Substitutions in an antibody Fv against a bacterial cyclic nucleotide-binding domain

The target is a bacterial cyclic nucleotide-binding domain-containing protein: MRRPDPDFTKYADFFDKKNIKEYKAGEYVFQKGDKGDCMFVVLDGQVEVVAEDRVLSVIEKGYIFGEMALIDSSPRSADVRALSDCTLASIDEYAFRFLVKRMPNFTLDILSVMANRLRSVNASLHLHH

The starting Fv, with VH and VL each numbered sequentially: VH: QVQLQQPGAELVKPGASVKLSCKASGYDFEDSPIHWVKQRPGRGLEWIGRIFAFLGFEAYNEKFKSKATLQVDKPSSTAYMQLSSLTSEDSAVYYCARFEPESDTLRFYWGQGTTLTVSS VL: QAVVTQESALTTSPGETVTLTCRSSTGAVTGGNYANWVQEKPDHLFTGLIGGTSNRFPGVPARFSGSLIGDKAALTITGGQTEDEAIYFCALLYRALRVFGGGTKLTVL

Co-folded model of the target and the binder:
């Protein structure tokens, strides 16, 4: 039983219109190893996370991806591409740090995503052992 | 005590521009977006757009993107909306509203509105 | 190009339960539309009632409730009172944009 991630579209009033972009199905948002300078919120449609030619997960409307690069400055750990035509909002490091500083619920929502991802990894590890 | 103070009325001629003000008090002005809403009698409410003072982020209803320009003055905690090329269709009550960002309730605090009359 | 549709007018009586609805032109209203309900009384007095579909704002009487009913957002007034005579607007979030309905004029006789 998996807990749903928080819906981040409630932060829409903090998105800049210039950072809202459309992607066509199959278009890459970023690729593994890219330097990450923003995270993303899916406003419409879906994206898929791909590693080693396998789809690892599907990120649906309301949910986030790409946040790890902002949290620990790591390169992108997987490819992400549009599964359907989609609309994404990007949040750069400056806006991210503002939200963390001023919006406690945003921080708790990020932590909830991290907790869910950790639970998913733990379940996967038990299946491999 | 969140308050958004707007002038009660503005009278302007067709073709001119006007800059409507919204002075905020009772909170940190930079912490939340200011929204602008148009009301004409019998026509309901129309969301014009919003501006986020700290980051300078703007978003507009497509209908108003060539009509309205949103601005802020951080030192005076004042939001502005400039309306250009005024016609009688722009006669309406215009509200500013503060969106409460710290709650899943998504509450707006409304100004009392400015009645704009565009008349020859 | 979303359009939000509300009943233009409804009539009720004190003590009666009335439900106002809010329909989206793009499909079913969901929690992701963060339906917001606002009351307008004379002299342009706007009071927020409900946000996030069902969350009643502090100080709002318990007789006001919000929900999803079928494909619509709904505002229910259980045991309406004469002071509830007002115009009620809903607003829906579409991506990063907000759209208001035309408002429902509630008459309490």
């Amino acid at each position: 039983m998996r807990r749903p991630d928080p819906d981040f579209t409630k932060y829409a009033d903090f998105f800049d219109k210039k950072n809202i972009k459309e992607y066509k199905a199959g278009e890459y948002v970023f690729q593994k190893g890219d330097k990450g300078d923003c995270m993303f919120v899916v406003l419409d449609g879906q994206v898929e996370v791909v590693a080693e030619d396998r789809v690892l997960s599907v990120i649906e409307k309301g949910y986030i991806f790409g946040e790890m690069a902002l949290i620990d400055s790591s390169p992108r750990s997987a490819d992400v591409r549009a599964l359907s035509d989609c609309t994404l909002a990007s949040i750069d490091e400056y806006a991210f740090r503002f939200l963390v500083k001023r919006m406690p619920n945003f921080t708790l929502d990020i932590l909830s995503v991290m907790a869910n991802r950790l639970r998913s990894v733990n379940a996967s590890l038990h299946l491999h052992h | 005590q969140v308050q958004l103070q707007q002038p009660g009325a503005e009278l302007v001629k067709p073709g001119a521009s006007v800059k409507l003000s919204c002075k905020a008090s009772g909170y940190d002005f930079e912490d939340s977006p200011i929204h602008w809403v148009k009301q004409r009698p019998g026509r309901g409410l129309e969301w014009i757009g919003r501006i986020f003072a700290f980051l300078g982020f703007e978003a507009y209803n497509e209908k108003f993107k060539s009509k309205a320009t949103l601005q802020v003055d951080k030192p005076s905690s004042t939001a502005y909306m400039q309306l250009s090329s005024l016609t009688s269709e722009d006669s309406a009550v215009y509200y500013c509203a503060r969106f409460e960002p710290e709650s899943d309730t998504l509450r707006f605090y409304w100004g009392q509105g400015t009645t704009l009359t565009v008349s020859s | 190009q979303a359009v939000v549709t509300q009943e233009s007018a409804l009539t009720t009586s004190p003590g009666e339960t009335v439900t106002l609805t809010c329909r989206s032109s793009t499909g079913a209203v969901t929690g992701g539309n963060y339906a917001n309900w606002v009351q307008e009384k004379p002299d342009h007095l706007f009071t927020g009632l409900i946000g996030g579909t069902s969350n009643r704002f502090p100080g709002v009487p318990a007789r006001f409730s919000g929900s999803l009913i079928g494909d619509k957002a709904a505002l229910t007034i259980t045991g309406g009172q004469t002071e509830d005579e007002a115009i009620y607007f809903c607003a829906l979030l579409y991506r990063a944009l907000r759209v208001f309905g035309g408002g429902t004029k509630l008459t309490v006789l």

All structures and effects on binding here are a model's predictions, and none has been measured.

Trial 1. In the starting design, VH Phe57 packs against target Phe14, Phe15, Asp16 and Ala95, and VH Leu106 grazes target Lys10. VL Arg95 forms salt bridges with target Glu22 and Asp44 and rests on Leu43 and Thr87. What do VH F57E/L106I and VL R95K do?

Prediction: Computed binding goes down sharply, and the model cannot place the Fv reliably. A glutamate facing hydrophobic residues and Asp16 is a plausible cause, though the three substitutions cannot be separated.

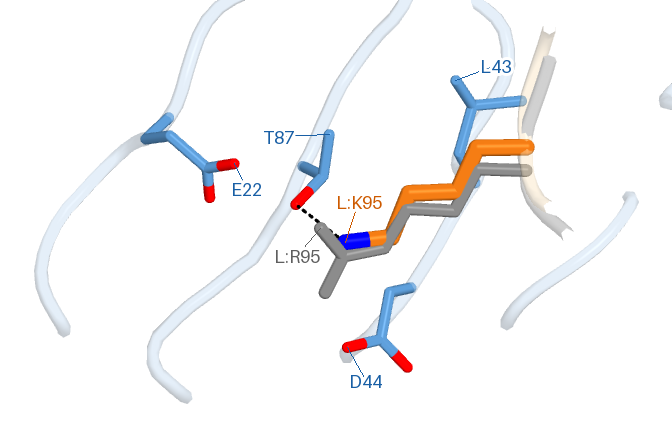
VL R95K with target Glu22, Leu43, Asp44 and Thr87, showing the old side chain in gray, the new one in orange and the target in blue. Throughout, dashed lines are the polar contacts of just the one model drawn; the text counts only contacts that most of the models share.

Trial 2. VH Leu55 lies against target Tyr94 and Ala95, VH Phe99 covers target Asp13, and VL Arg95 pairs with the two acids. How does VH L55D/F99W with VL R95S fare?

Prediction: It is a much poorer predicted binder, again without a dependable structure. Charge on a hydrophobic patch, a bulkier ring and lost salt bridges could each contribute.

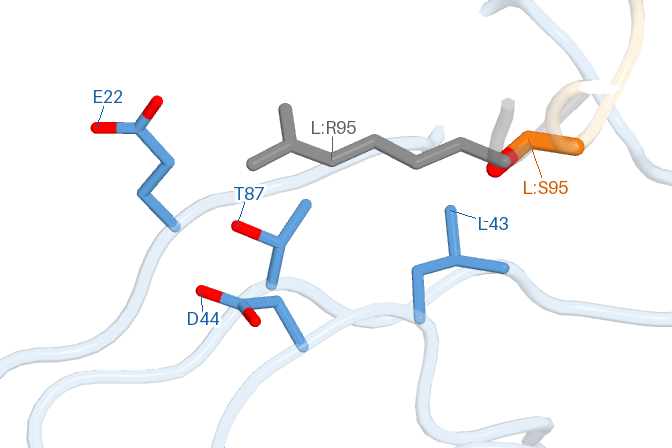
VL R95S with target Glu22, Leu43, Asp44 and Thr87.

Trial 3. VL Leu93 packs against target Ala12. What follows from VL L93E alone?

Prediction: Predicted affinity decreases. The glutamate sits close to target Asp13, so repulsion and the lost hydrophobic contact probably outweigh the hydrogen bonds that VL Tyr34 gains to target Thr9 and Lys10.

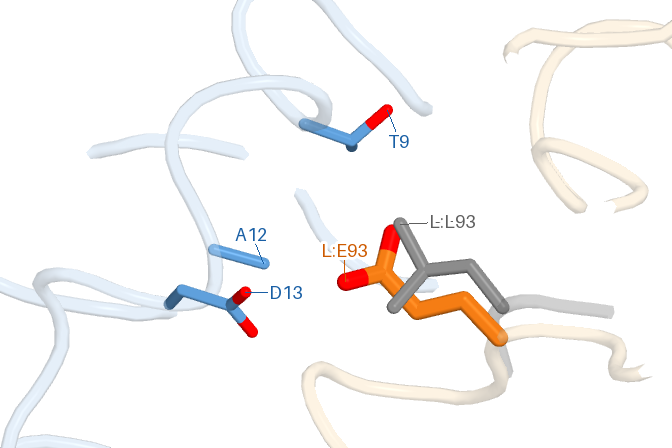
VL L93E with target Thr9, Ala12 and Asp13.

Trial 4. VH Asp28 forms a salt bridge with target Arg102, VH Leu55 touches target Tyr94 and Ala95, and VH Asp104 has no consistent partner. What is the effect of VH D28I/L55V/D104R?

Prediction: Computed binding is about unchanged, and the starting design remains the running best. Ile28 only brushes Arg102, Val55 keeps just Tyr94, and Arg104 finds no partner. VH Glu102 gains contacts with target Asn105, so either the losses matter little or they are offset.

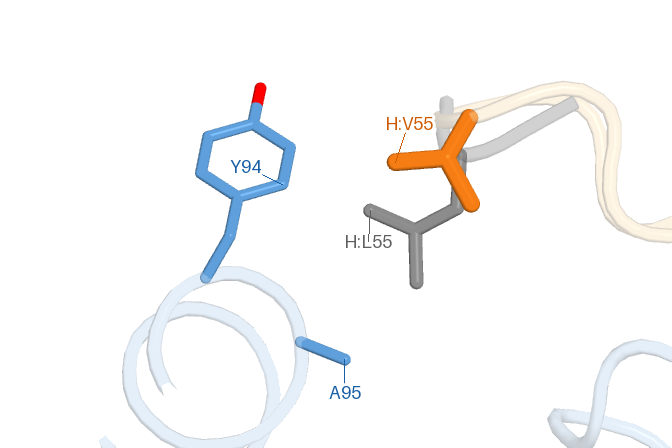
VH L55V with target Tyr94 and Ala95.

Trial 5. VH Phe52, in CDR-H2, packs against target Phe14 and Phe98. What happens with VH F52L?

Prediction: Predicted affinity increases greatly, and this becomes the running best. Leucine keeps both partners, while VH Leu55 now reaches target Phe98 and VH Ala59 meets target Lys17. The smaller, still hydrophobic side chain may let the loop settle better against these helices. The gain comes despite the loss of the VH Asp28 salt bridge.

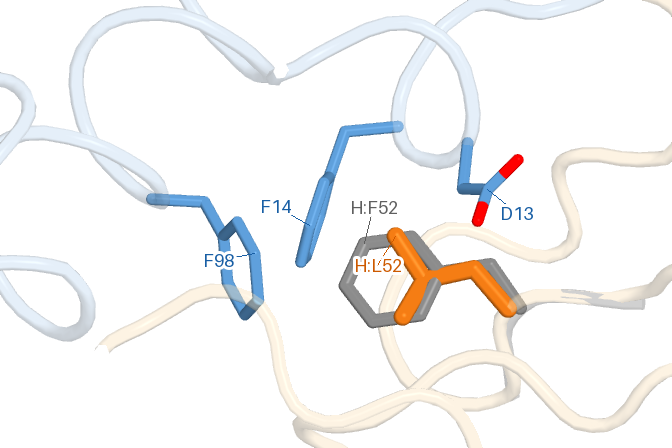
VH F52L with target Asp13, Phe14 and Phe98.

Trial 6. With Leu52 carried forward, VH Leu55 touches target Tyr94, Ala95 and Phe98. How does VH L55A compare?

Prediction: It is about as good a predicted binder, and is not kept. Alanine scarcely reaches Tyr94, but VH Phe54 picks up that contact and the VH Asp28 salt bridge returns, which may compensate.

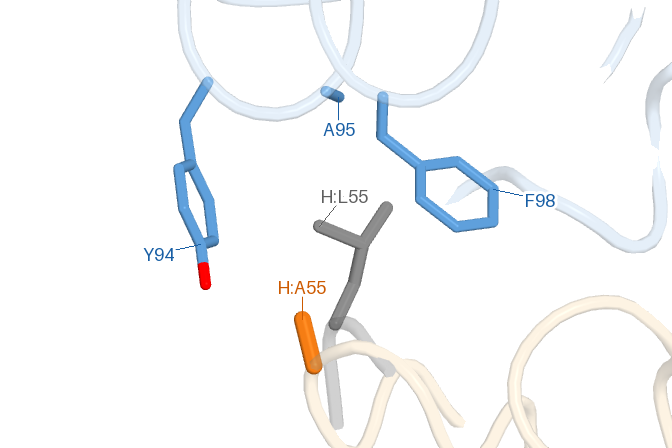
VH L55A with target Tyr94, Ala95 and Phe98.

Trial 7. VH Asp31 touches target Phe98 and forms a salt bridge with Arg102. VH Phe57 lies on target Phe15, Asp16 and Ala95, and VL Arg95 pairs with target Asp44. What comes of VH D31I/F57Y and VL R95K?

Prediction: Computed binding holds level, so the running best stands. Tyr57 keeps the same partners, and Lys95 keeps its salt bridge while adding target Thr87. Ile31 preserves the packing, and VH Asp28 takes over the pairing with Arg102. Retaining a ring at 57 and a positive charge at 95 seems to be tolerated.

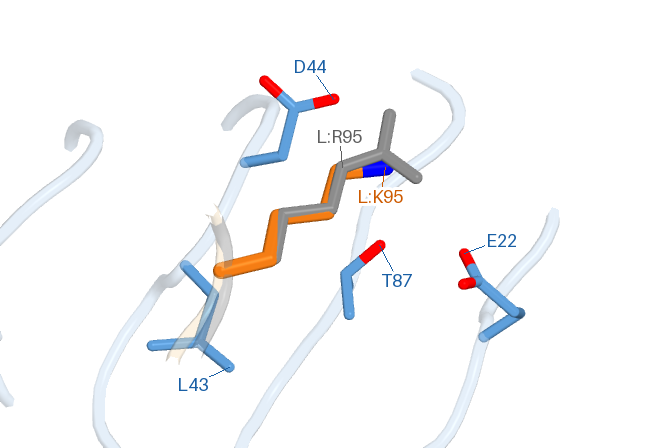
VL R95K with target Glu22, Leu43, Asp44 and Thr87.

Trial 8. VH Pro33, in CDR-H1, sits against target Asp13 and Phe14. What does VH P33R do?

Prediction: Predicted affinity decreases steeply, and no reliable complex emerges. Although arginine could in principle pair with Asp13, it is probably too long for this spot, and removing proline may also alter the loop.

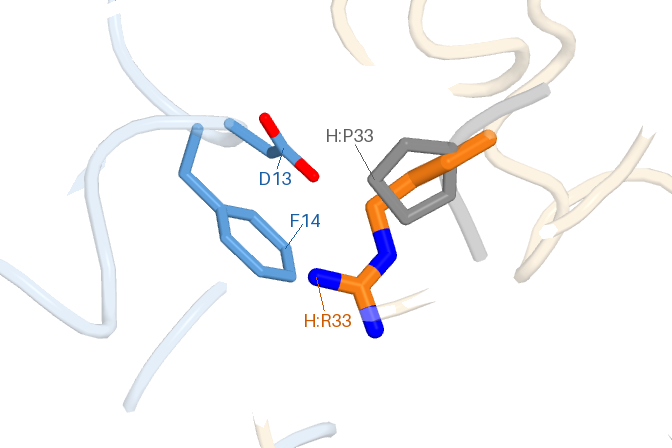
VH P33R with target Asp13 and Phe14.

Trial 9. VH Leu55 still contacts target Tyr94, Ala95 and Phe98. What is the result of VH L55V by itself?

Prediction: Computed binding goes down a long way. Valine keeps Tyr94 and Phe98 but loses Ala95, and the backbone hydrogen bond from VH Glu102 to target Asn105 disappears. These contacts do not explain so large a drop: alanine gave up more packing without harm, and valine was tolerated in trial 4, alongside Phe52 and two other substitutions.

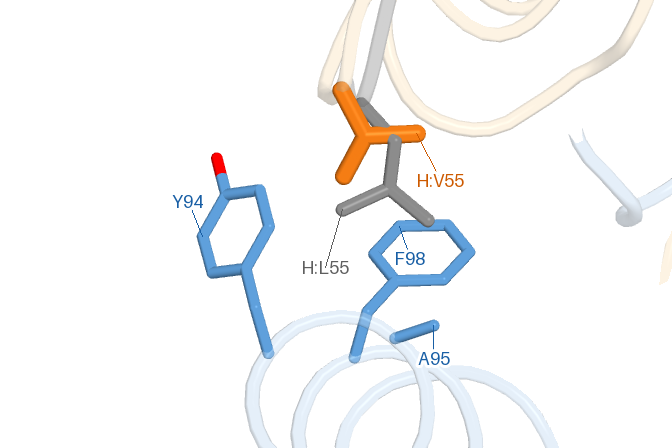
VH L55V with target Tyr94, Ala95 and Phe98.

Trial 10. VH Arg50 lies against target Asp13 and hydrogen-bonds to the backbone of Ala12, Asp13 and Phe15. VL Leu93 touches target Ala12, and VL Arg95 pairs with target Asp44. How does VH R50G with VL L93E/R95K fare?

Prediction: This is a poorer predicted binder. Gly50 makes no lasting contact and Glu93 only skims Thr9 and Ala12, although Lys95 hydrogen-bonds to target Thr87. Losing three backbone partners is likely costly, but L93E was already unfavorable alone, so the share due to R50G is unknown.

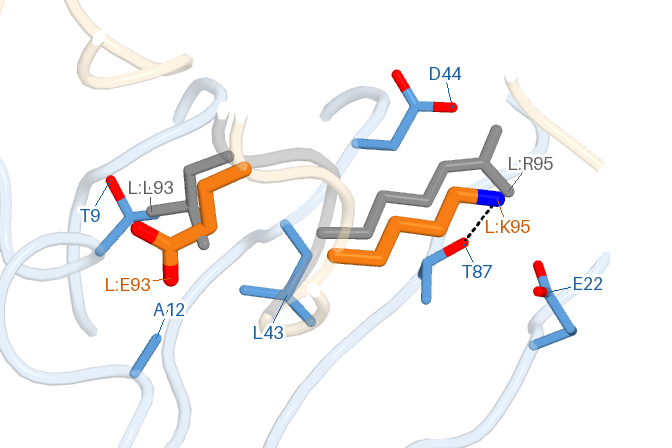
VL L93E/R95K with target Thr9, Ala12, Glu22, Leu43, Asp44 and Thr87.

Trial 11. VH Glu58 shares a backbone hydrogen bond with target Lys17, VL Gly32 just reaches target Asp7 and Thr9, and VL Arg95 pairs with target Asp44. What do VH E58T and VL G32S/R95K bring?

Prediction: Computed binding goes up, and all three enter the running best. Thr58 keeps the Lys17 bond and adds a backbone hydrogen bond to target Asp16. Ser32 bonds to Asp7 and, through backbone, to Thr9. Lys95 packs on Asp44 and bonds to Thr87. Small hydroxyl-bearing residues plausibly suit these polar edges, though no single substitution can be credited.

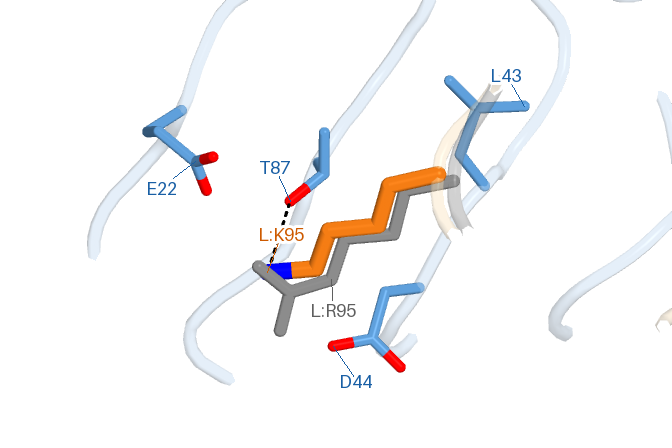
VL R95K with target Glu22, Leu43, Asp44 and Thr87.

Trial 12. VH Leu55 lies on target Tyr94, Ala95 and Phe98, VH Pro101 on target Phe14 and Met103, and VL Ala96 on target Ala12. What happens with VH L55F/P101L and VL A96V?

Prediction: The result is a better predicted binder, and all three are carried forward. Phe55 keeps the same partners, Leu101 packs against target Lys10, Tyr11 and Phe14, and Val96 reaches target Phe15 and Ile20. In CDR-H3, VH Ser103 gains a hydrogen bond to target Asn105 and VH Asp104 a salt bridge with Lys10. Fuller hydrophobic packing and an adjusted loop may both help.

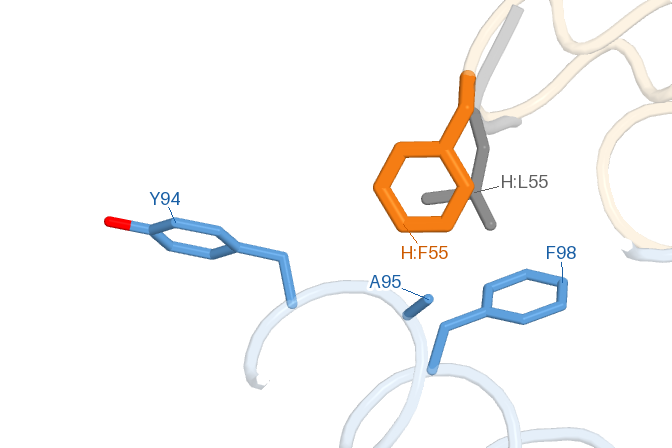
VH L55F with target Tyr94, Ala95 and Phe98.

Trial 13. VH His35 hydrogen-bonds to target Asp13, VH Leu52 contacts target Phe14 and Phe98, and VL Gly31 grazes target Asp7. What is the effect of VH H35F/L52V and VL G31Y?

Prediction: There is a large decrease in predicted affinity. Phe35 touches Asp13 but cannot hydrogen-bond to it, Val52 loses Phe98, and Tyr31 finds no stable contact. VL Tyr34 also loses a bond to Asp7. A carboxylate deprived of a donor and a side chain too short at 52 are both reasonable suspects.

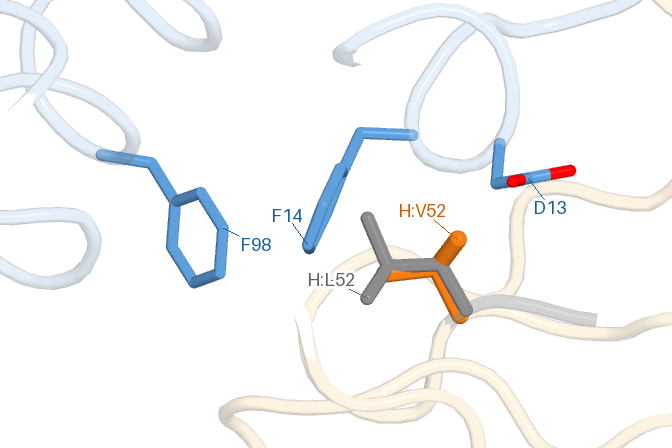
VH L52V with target Asp13, Phe14 and Phe98.

Trial 14. VH Phe99 covers target Asp13 and Phe14, and VL Val96 touches target Phe15 and Ile20. VL Lys95 now pairs with target Glu22, bonds to Thr87 and packs on Leu43 and Asp44. How does VH F99Y with VL K95R/V96A compare?

Prediction: Computed binding goes down, leaving the running best in place. Tyr99 and Ala96 make only glancing contacts. Arg95 forms salt bridges with both acids but gives up Leu43 and Thr87. The extra charge pairing apparently does not make up for the lost packing.

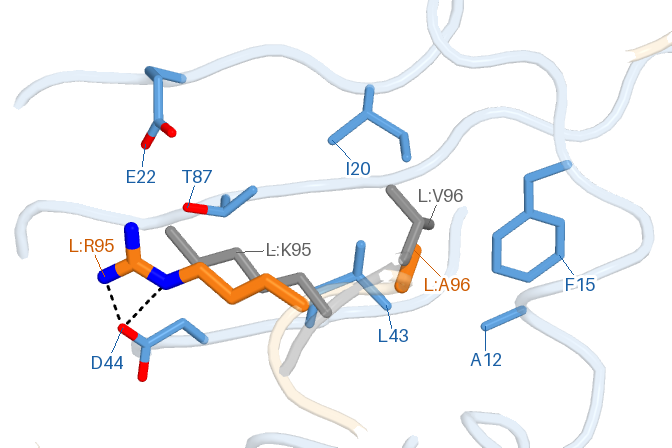
VL K95R/V96A with target Ala12, Phe15, Ile20, Glu22, Leu43, Asp44 and Thr87.

The overall best is the design from trial 12, a far better predicted binder than the start, with a confidently modelled interface. It carries VH F52L/L55F/E58T/P101L and VL G32S/R95K/A96V.

Its sequence is: VH: QVQLQQPGAELVKPGASVKLSCKASGYDFEDSPIHWVKQRPGRGLEWIGRILAFFGFTAYNEKFKSKATLQVDKPSSTAYMQLSSLTSEDSAVYYCARFELESDTLRFYWGQGTTLTVSS VL: QAVVTQESALTTSPGETVTLTCRSSTGAVTGSNYANWVQEKPDHLFTGLIGGTSNRFPGVPARFSGSLIGDKAALTITGGQTEDEAIYFCALLYKVLRVFGGGTKLTVL

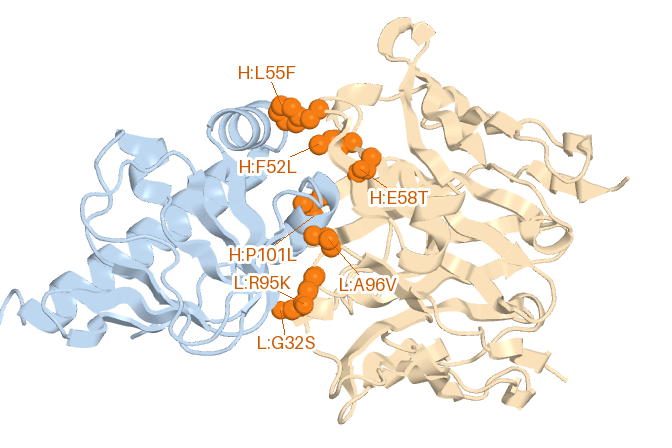
The final complex, with the target in pale blue, the binder in pale orange and the side chains that differ from the start as orange spheres.

Against this target, the predictions favor hydrophobic cover for Phe14, Phe15, Tyr94 and Phe98. Leucine at VH 52 has the clearest support, as the only gain traced to one substitution. The best design also has aromatic rings at VH 55, 57 and 99, leucine at VH 101 and valine at VL 96, with compact proline retained at VH 33.

Around target Asp13, the predictions favor keeping the donors and positive charges of VH His35, VH Arg50 and VL Arg98, the last an untested salt-bridge partner, with nonpolar leucine at VL 93. They also favor a positive residue at VL 95 facing target Glu22 and Asp44, and small polar residues at VL 32 and VH 58 near target Asp7 and Asp16.

On the evidence of single substitutions, the ones to avoid are glutamate at VL 93, arginine at VH 33 and, alongside Leu52, valine at VH 55. Acids at VH 55 or 57, loss of the donors at VH 35 or 50, and valine at VH 52 also look unfavorable, though each was tried only in combination.